The target is a glutathione transferase from Euthyneura, and the binder is a 123-residue nanobody.

Target sequence: MAKLYYFNGRGLGEMVRLTLAAGGIQFTEEFVTEREQFLKLIEDGKLLFKQMPLLEIDGKQIVQSKAIVRYLGKKTGLQGKNDDEALLVDQFFEGGRDFMTPAMMIGISPEDEALATIKKTVLPKYLPIFEKIAAKNGTGYLVGNSLTLADLSLLEPLLVYVEYLGKGIFQDFPALQKFFDTTTGLPRISEYLNGPIRKPKNSPEIVDVVKKVLAWS

Starting nanobody: AVQLQASGGGFVQPGGSLRLSCAASGFISGLKLMGWFRQAPGKEREFVSAITLEFGFTYYADSVKGRFTISRDNSKNTVYLQMNSLRAEDTATYYCAAPERRMQFTKEGYQYWGQGTQVTVSS

The two are predicted to dock like this:
Amino acid sequence: MAKLYYFNGRGLGEMVRLTLAAGGIQFTEEFVTEREQFLKLIEDGKLLFKQMPLLEIDGKQIVQSKAIVRYLGKKTGLQGKNDDEALLVDQFFEGGRDFMTPAMMIGISPEDEALATIKKTVLPKYLPIFEKIAAKNGTGYLVGNSLTLADLSLLEPLLVYVEYLGKGIFQDFPALQKFFDTTTGLPRISEYLNGPIRKPKNSPEIVDVVKKVLAWS
Amino acid sequence: AVQLQASGGGFVQPGGSLRLSCAASGFISGLKLMGWFRQAPGKEREFVSAITLEFGFTYYADSVKGRFTISRDNSKNTVYLQMNSLRAEDTATYYCAAPERRMQFTKEGYQYWGQGTQVTVSS
């Protein structure tokens, strides 16, 4: 049984949740809602870099969301079938992390400005790149013929962008449309996305909790 | 190392405007965000505004929303703070700052700081 310490919101915890779900790993959550809870985790030595998320799994306390996800990928067979696939998986995983950064800004920037920027600059930068990758692979996945961390890393930002802008973002990107339908249609992913663990869009309330816990101004 | 140079402070009457500039130089290729903080005498340094450098996402403290606008010119590695409808409580030393890694809204998360520029709003 794994245990995830994070805010009761998406943020850097959502990639961990998505990976746990896709890998078939059951987990519980400890929501950090008060600064005292956060400081206690630091005092107890559980947060190596004084940051969340923290995953307790296999007798380990793992920090850094990308390190957590890579550990889970190795544990569950999501890192590619051989060294050549693993290189592509890691490269595309990092690209998906870069693509996710603007999606996280929607909750903290003025929403209309953020969405306009995403439509005008972010999507035109990234969608053609990932379309080529998906089209070249031709399977509905980014690498090989089964799910990897590369797919999960791309899926997370696409879920946010579809949530705000609709599936029309794929109009000129048929391989990405197939990718999105393939990955969201996988049983474990579908169950997670439609289930009670999936966090809603960030609200002003969760942003205020994050500010309070991290002592933002 | 990153060096930040803030400028554009001055004296202005209530309701007036000022534009601050912050030029970044040195080892700036890893910078992802630049922001402004301010400090009134006897008070803690507080966050004012930030902008992401690649795409220009903005964030504002509630006290300045609607009055201040942050922008950037990546060709000059410069961030601007347009301050309109200035009030006496905006009187402070304004500091530009950049975090080393990712988006940050607390002073503890910022590694690089410019010299302050004084803004004084008084009749």
């Amino acid at each position: 049984m794994a245990k995830l310490y994070y805010f009761n919101g998406r943020g850097l915890g959502e990639m961990v949740r998505l990976t746990l779900a896709a890998g078939g790993i059951q987990f519980t959550e400890e929501f950090v809602t008060e600064r005292e809870q956060f400081l206690k985790l630091i005092e107890d030595g559980k947060l190596l870099f004084k940051q969340m998320p923290l995953l307790e799994i296999d007798g380990k306390q793992i920090v850094q969301s990308k390190a957590i996800v890579r550990y889970l990928g190795k544990k569950t067979g999501l890192q590619g079938k051989n060294d050549d696939e693993a290189l592509l998986v890691d490269q595309f995983f990092e690209g998906g992390r870069d693509f996710m950064t603007p999606a996280m800004m929607i909750g903290i920037s003025p929403e209309d400005e953020a969405l306009a920027t995403i439509k005008k600059t972010v999507l035109p930068k990234y969608l053609p790149i990932f379309e080529k990758i998906a089209a070249k692979n031709g399977t509905g996945y980014l690498v090989g013929n089964s799910l990897t961390l590369a797919d999960l890393s791309l899926l997370e930002p696409l879920l946010v962008y579809v949530e705000y802008l609709g599936k029309g973002i794929f109009q000129d990107f048929p391989a990405l449309q197939k990718f999105f339908d393939t990955t969201t249609g996988l049983p474990r992913i579908s169950e997670y996305l439609n289930g009670p663990i999936r966090k809603p869009k960030n609200s002003p309330e969760i942003v205020d909790v994050v500010k309070k816990v991290l002592a933002w101004s | 190392a990153v060096q930040l140079q803030a400028s554009g402070g001055g004296f202005v009457q209530p309701g007036g405007s000022l534009r601050l500039s912050c030029a970044a130089s040195g080892f700036i290729s890893g910078l992802k965000l630049m922001g402004w903080f301010r400090q009134a005498p006897g008070k803690e340094r507080e966050f004012v505004s930030a902008i992401t450098l690649e795409f220009g996402f903005t964030y504002y403290a509630d006290s300045v929303k609607g009055r201040f606008t942050i922008s950037r010119d990546n060709s000059k590695n410069t961030v601007y703070l347009q301050m309109n409808s200035l009030r006496a409580e905006d009187t402070a030393t304004y500091y530009c700052a950049a975090p080393e890694r990712r988006m940050q809204f607390t002073k503890e998360g910022y590694q690089y700081w410019g010299q302050g520029t004084q803004v004084t709003v008084s009749s």

The site is a largely helical patch, where the target's Pro102, Met105, Ile108, Val122 and Trp216 offer nonpolar surface alongside the charged Glu113 and Lys125. The nanobody reaches it mainly through its CDR2 and CDR3 loops. Numbering is sequential along each chain, with no antibody scheme.

All structures and outcomes here come from computation, not measurement. Each mutant is compared with the parent, the best design so far.

## Position 103, CDR3

What does M103F do to the starting nanobody?

Predicted affinity falls. The binder's Met103 rests against the target's Met105, while the mutant cannot be placed with confidence. A rigid ring may fit this parent less easily than a flexible chain.

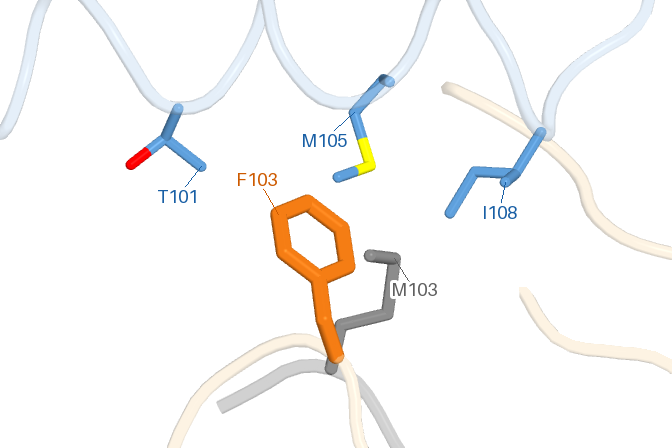
M103F near the target's Thr101, Met105 and Ile108, with the old side chain gray, the new one orange and target residues blue. Each close-up shows one of several predicted models, with close polar atoms joined by dashes; the description keeps to bonds found in a majority of the models.

## Position 105, CDR3

How does the opposite kind of swap, F105M, fare?

It ranks worse. The binder's Phe105 lies against the target's Ile108 and Trp216, and methionine yields no reliable pose. Being nonpolar is apparently not enough here, and the ring's flat shape may matter.

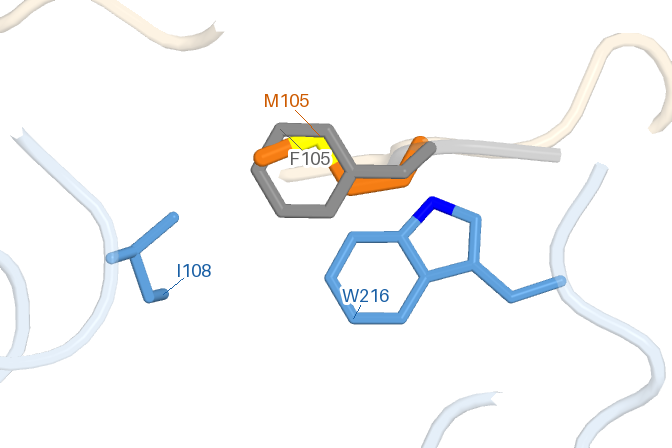
F105M beside the target's Ile108 and Trp216.

## Position 102, CDR3

What follows from reversing a charge with R102D?

The swap is computed to be unfavorable. The binder's Arg102 only grazes the target's Gln51, yet aspartate leaves the binding mode uncertain. So faint a contact explains little, though the negative charge may be unwelcome.

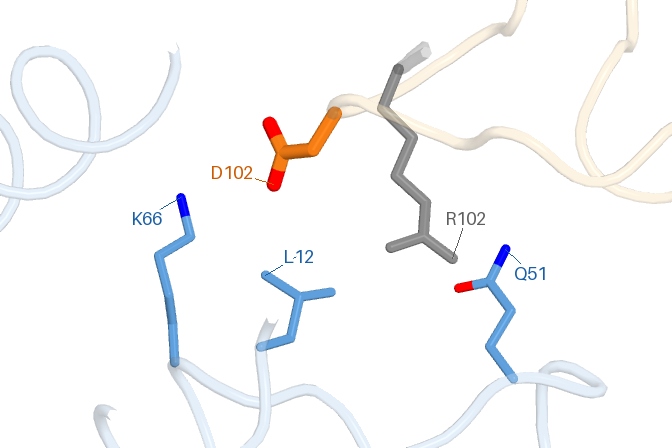
R102D near the target's Leu12, Gln51 and Lys66.

## Glutamine at 102

And if the replacement is neutral, as in R102Q?

Predicted affinity holds about level. The light touch on the target's Gln51 disappears, and glutamine finds no lasting partner. This suggests that aspartate itself, more than the loss of arginine, causes the previous drop.

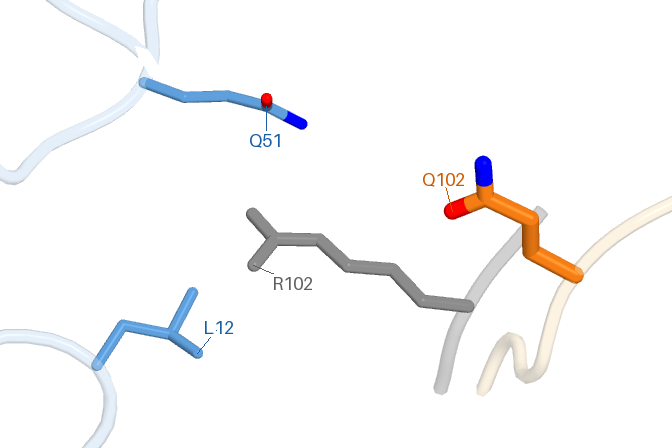
R102Q near the target's Leu12 and Gln51.

## Tyrosine at 105

What is the effect of adding a hydroxyl through F105Y?

The mutant is far less likely to bind, by the model. Phenylalanine's packing against the target's Ile108 and Trp216 gives way to an uncertain pose. The hydroxyl may crowd these residues or be buried without a hydrogen-bond partner.

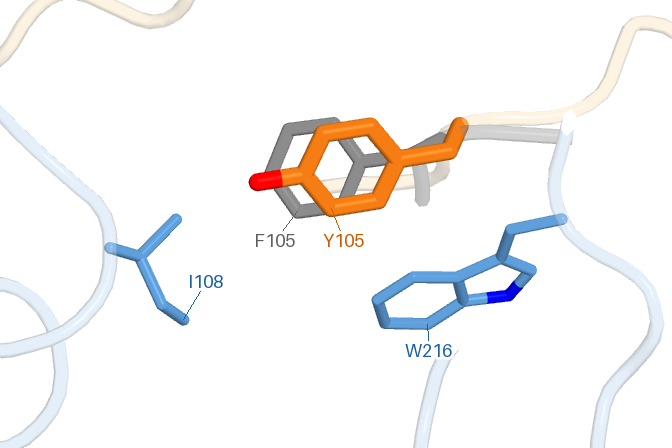
F105Y beside the target's Ile108 and Trp216.

## Position 106, CDR3

How does the larger, greasier side chain of T106L compare?

It ranks about the same, and the parent stays. Threonine and leucine both lean on the target's Trp216, so the added bulk reaches no new partner.

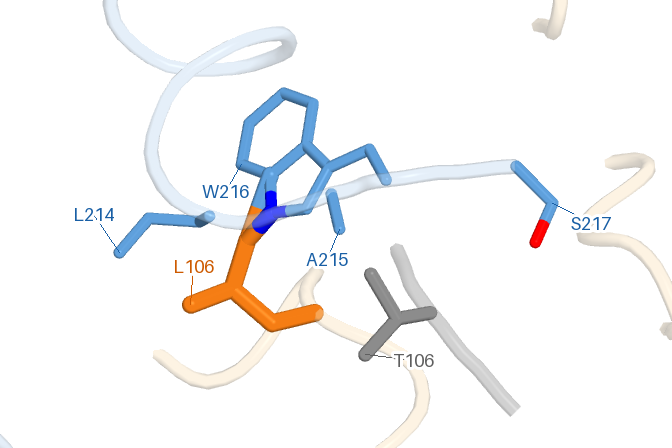
T106L with the target's Leu214, Ala215, Trp216 and Ser217.

## Position 55, CDR2

What happens when F55S trades a ring for a small polar group?

The mutant is predicted to bind more weakly. The binder's Phe55 nestles among the target's Pro102, Thr121, Val122, Lys125 and Tyr126. Serine gives no dependable pose, probably because it cannot fill that space.

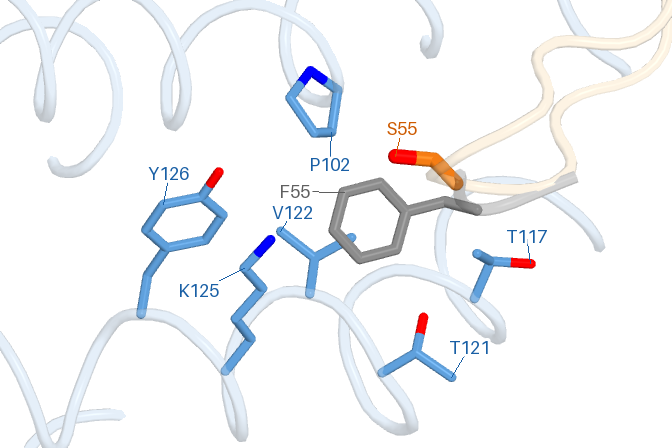
F55S laid onto the parent's pose, among the target's Pro102, Thr117, Thr121, Val122, Lys125 and Tyr126.

## Position 58, CDR2

How does the loop respond to T58P?

Predicted affinity rises sharply, and this mutant becomes the parent. The binder's Thr58 makes a backbone hydrogen bond to the target's Ser109 and another hydrogen bond to its Glu113. Proline keeps the first and packs against Glu113 instead, while the binder's Tyr59 gains contact with the target's Lys211. Because proline restricts backbone rotation, it may hold CDR2 in a shape suited to the site.

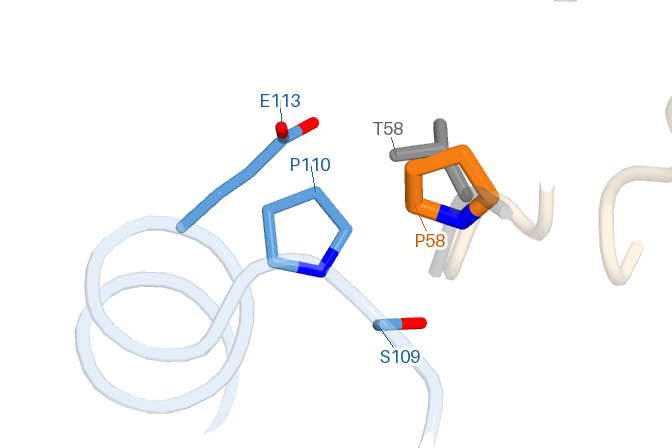
T58P beside the target's Ser109, Pro110 and Glu113.

## Position 99, CDR3

What about removing a proline, with P99S?

The mutant ranks better and is carried forward. Neither side chain keeps contact with the target, but other positions change. The binder's Arg102 gains a salt bridge to the target's Asp98, and the binder's Tyr59 exchanges the target's Lys211 for Met105. The benefit is presumably indirect, with serine letting CDR3 settle differently.

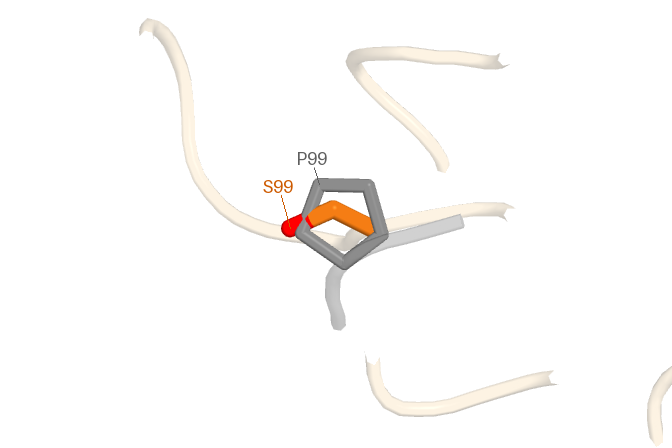
P99S, with no target residue close enough to draw.

## Position 57, CDR2

With T58P+P99S in place, what does F57I do?

Predicted affinity falls steeply. The binder's Phe57 spans the target's Pro102, Met105, Ser109, Ala114, Thr117, Ile118 and Val122. Isoleucine retains only Pro102, Met105 and Thr117, suggesting that a branched chain cannot cover the ring's footprint. A backbone hydrogen bond gained between the binder's Phe47 and the target's Ser217 does not compensate.

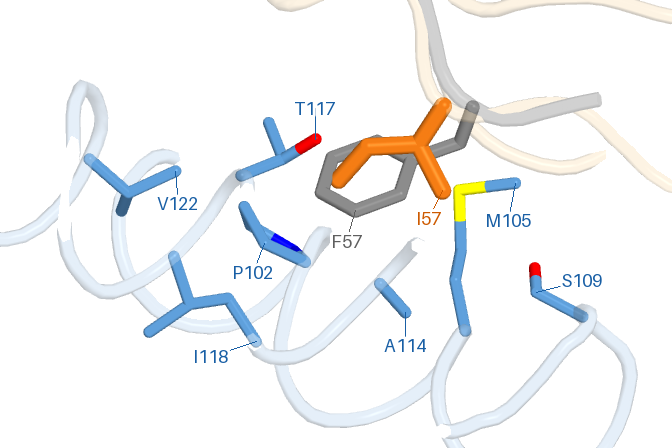
F57I among the target's Pro102, Met105, Ser109, Ala114, Thr117, Ile118 and Val122.

## Methionine at 55

Where does F55M, which keeps the position nonpolar, rank?

It ranks far worse. Of phenylalanine's partners on the target, methionine keeps just Val122, and the binder's Thr52 also loses the target's Met105. Together with the serine mutant, this points to a need for the ring's breadth.

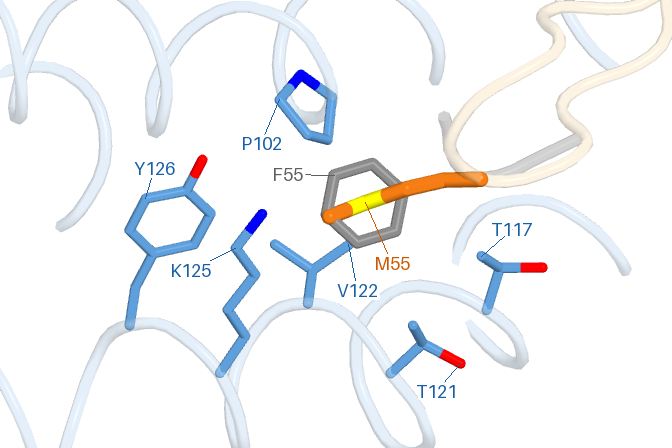
F55M among the target's Pro102, Thr117, Thr121, Val122, Lys125 and Tyr126.

## Position 103 revisited

How does M103F behave in the T58P+P99S parent?

Predicted affinity is essentially unchanged, and the swap is not kept. The binder's Met103 now touches the target's Met105 and Ile108, and phenylalanine adds Trp216 without evident benefit. The same swap ranks worse in the starting nanobody, so its effect seems to depend on the surrounding loops.

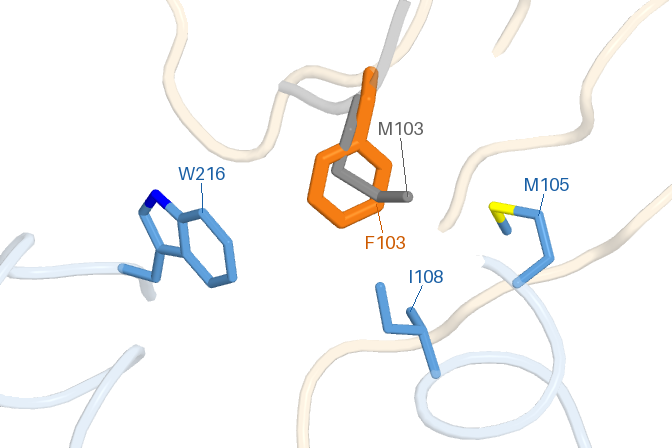
M103F beside the target's Met105, Ile108 and Trp216.

## Position 59, CDR2

What comes of shrinking a side chain with Y59S?

By the model, binding becomes less likely. The binder's Tyr59 covers the target's Met105 and Ile108, whereas serine merely brushes Ile108. The binder's Thr52 and Phe57 also lose the target's Met105 and Ser109, respectively, so tyrosine may brace its neighbors.

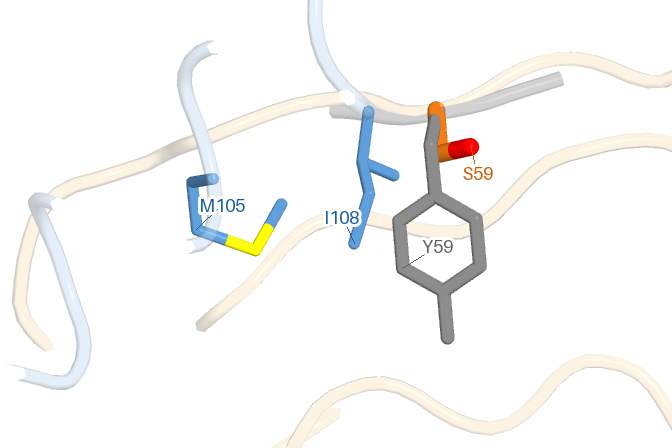
Y59S beside the target's Met105 and Ile108.

## Histidine at 57

What does exchanging one ring for another, F57H, bring?

It is computed to be strongly unfavorable. Phenylalanine's broad contact with the target, including Met105, Ile118 and Val122, is replaced by no trustworthy pose. Histidine is smaller and more polar, so this result and isoleucine's suggest that the position needs a large, nonpolar ring.

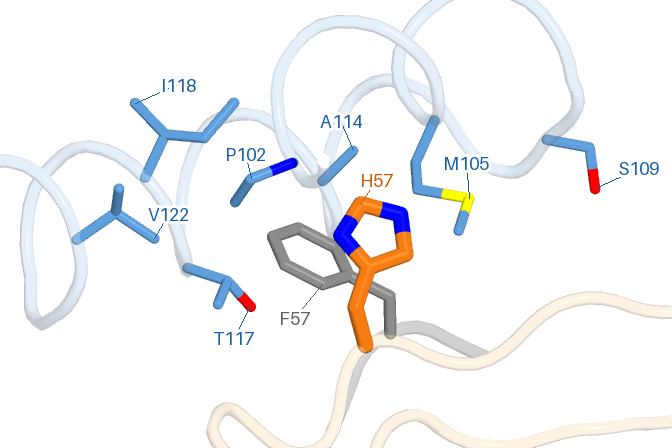
F57H among the target's Pro102, Met105, Ser109, Ala114, Thr117, Ile118 and Val122.

## Valine at 102

How does the small, branched side chain of R102V fare?

The mutant is predicted to bind more tightly and becomes the parent. The binder's Arg102 forms a salt bridge with the target's Asp98 and presses on its Thr101, while valine only skims Thr101. These contacts do not explain the gain, although valine might favor a useful loop shape.

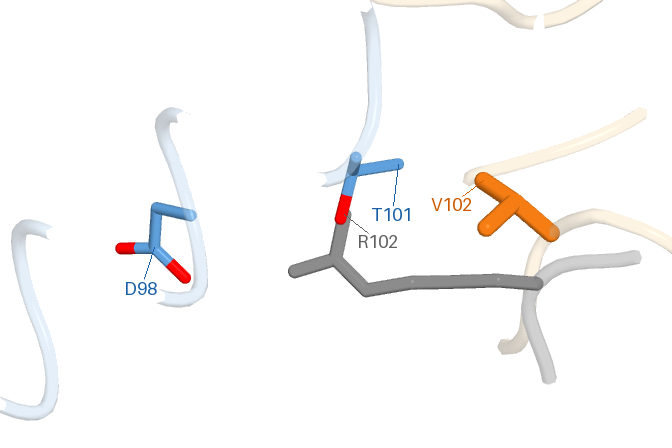
R102V near the target's Asp98 and Thr101.

## What the predictions favor

The best design overall is T58P+P99S+R102V, which ranks far better than the start and has a confidently predicted interface.

Its sequence: AVQLQASGGGFVQPGGSLRLSCAASGFISGLKLMGWFRQAPGKEREFVSAITLEFGFPYYADSVKGRFTISRDNSKNTVYLQMNSLRAEDTATYYCAASERVMQFTKEGYQYWGQGTQVTVSS

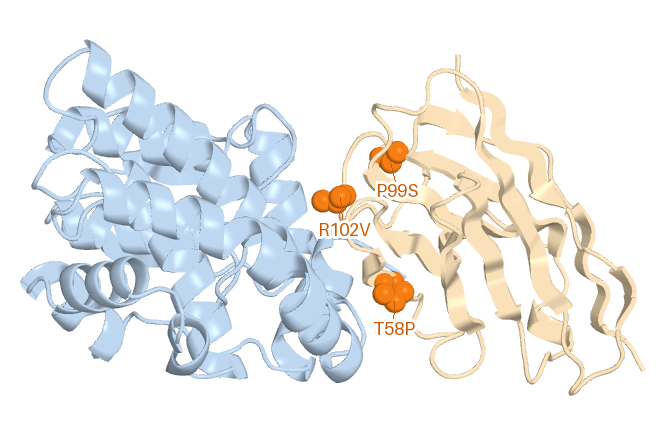
The whole complex, with the target pale blue, the binder pale orange and the side chains of T58P+P99S+R102V as orange spheres.

The predictions favor broad aromatic side chains on this target's nonpolar patch. In CDR2, the binder's Phe55, Phe57 and Tyr59 carry much of the interface, with proline preferred to threonine at 58. In CDR3, the binder's Phe105 covers the target's Ile108 and Trp216, and methionine is the safer choice at 103. Serine at 99 and valine at 102 are favored despite little or no direct contact. Modelled salt bridges join the binder's Glu54 and Asp62 to the target's Lys125 and Lys211, respectively, but no mutant tests them.

In the binder, the predictions argue against smaller side chains at 55, 57 and 59, methionine or tyrosine at 105, and aspartate at 102. Extra bulk at 103 or 106 brings no predicted gain.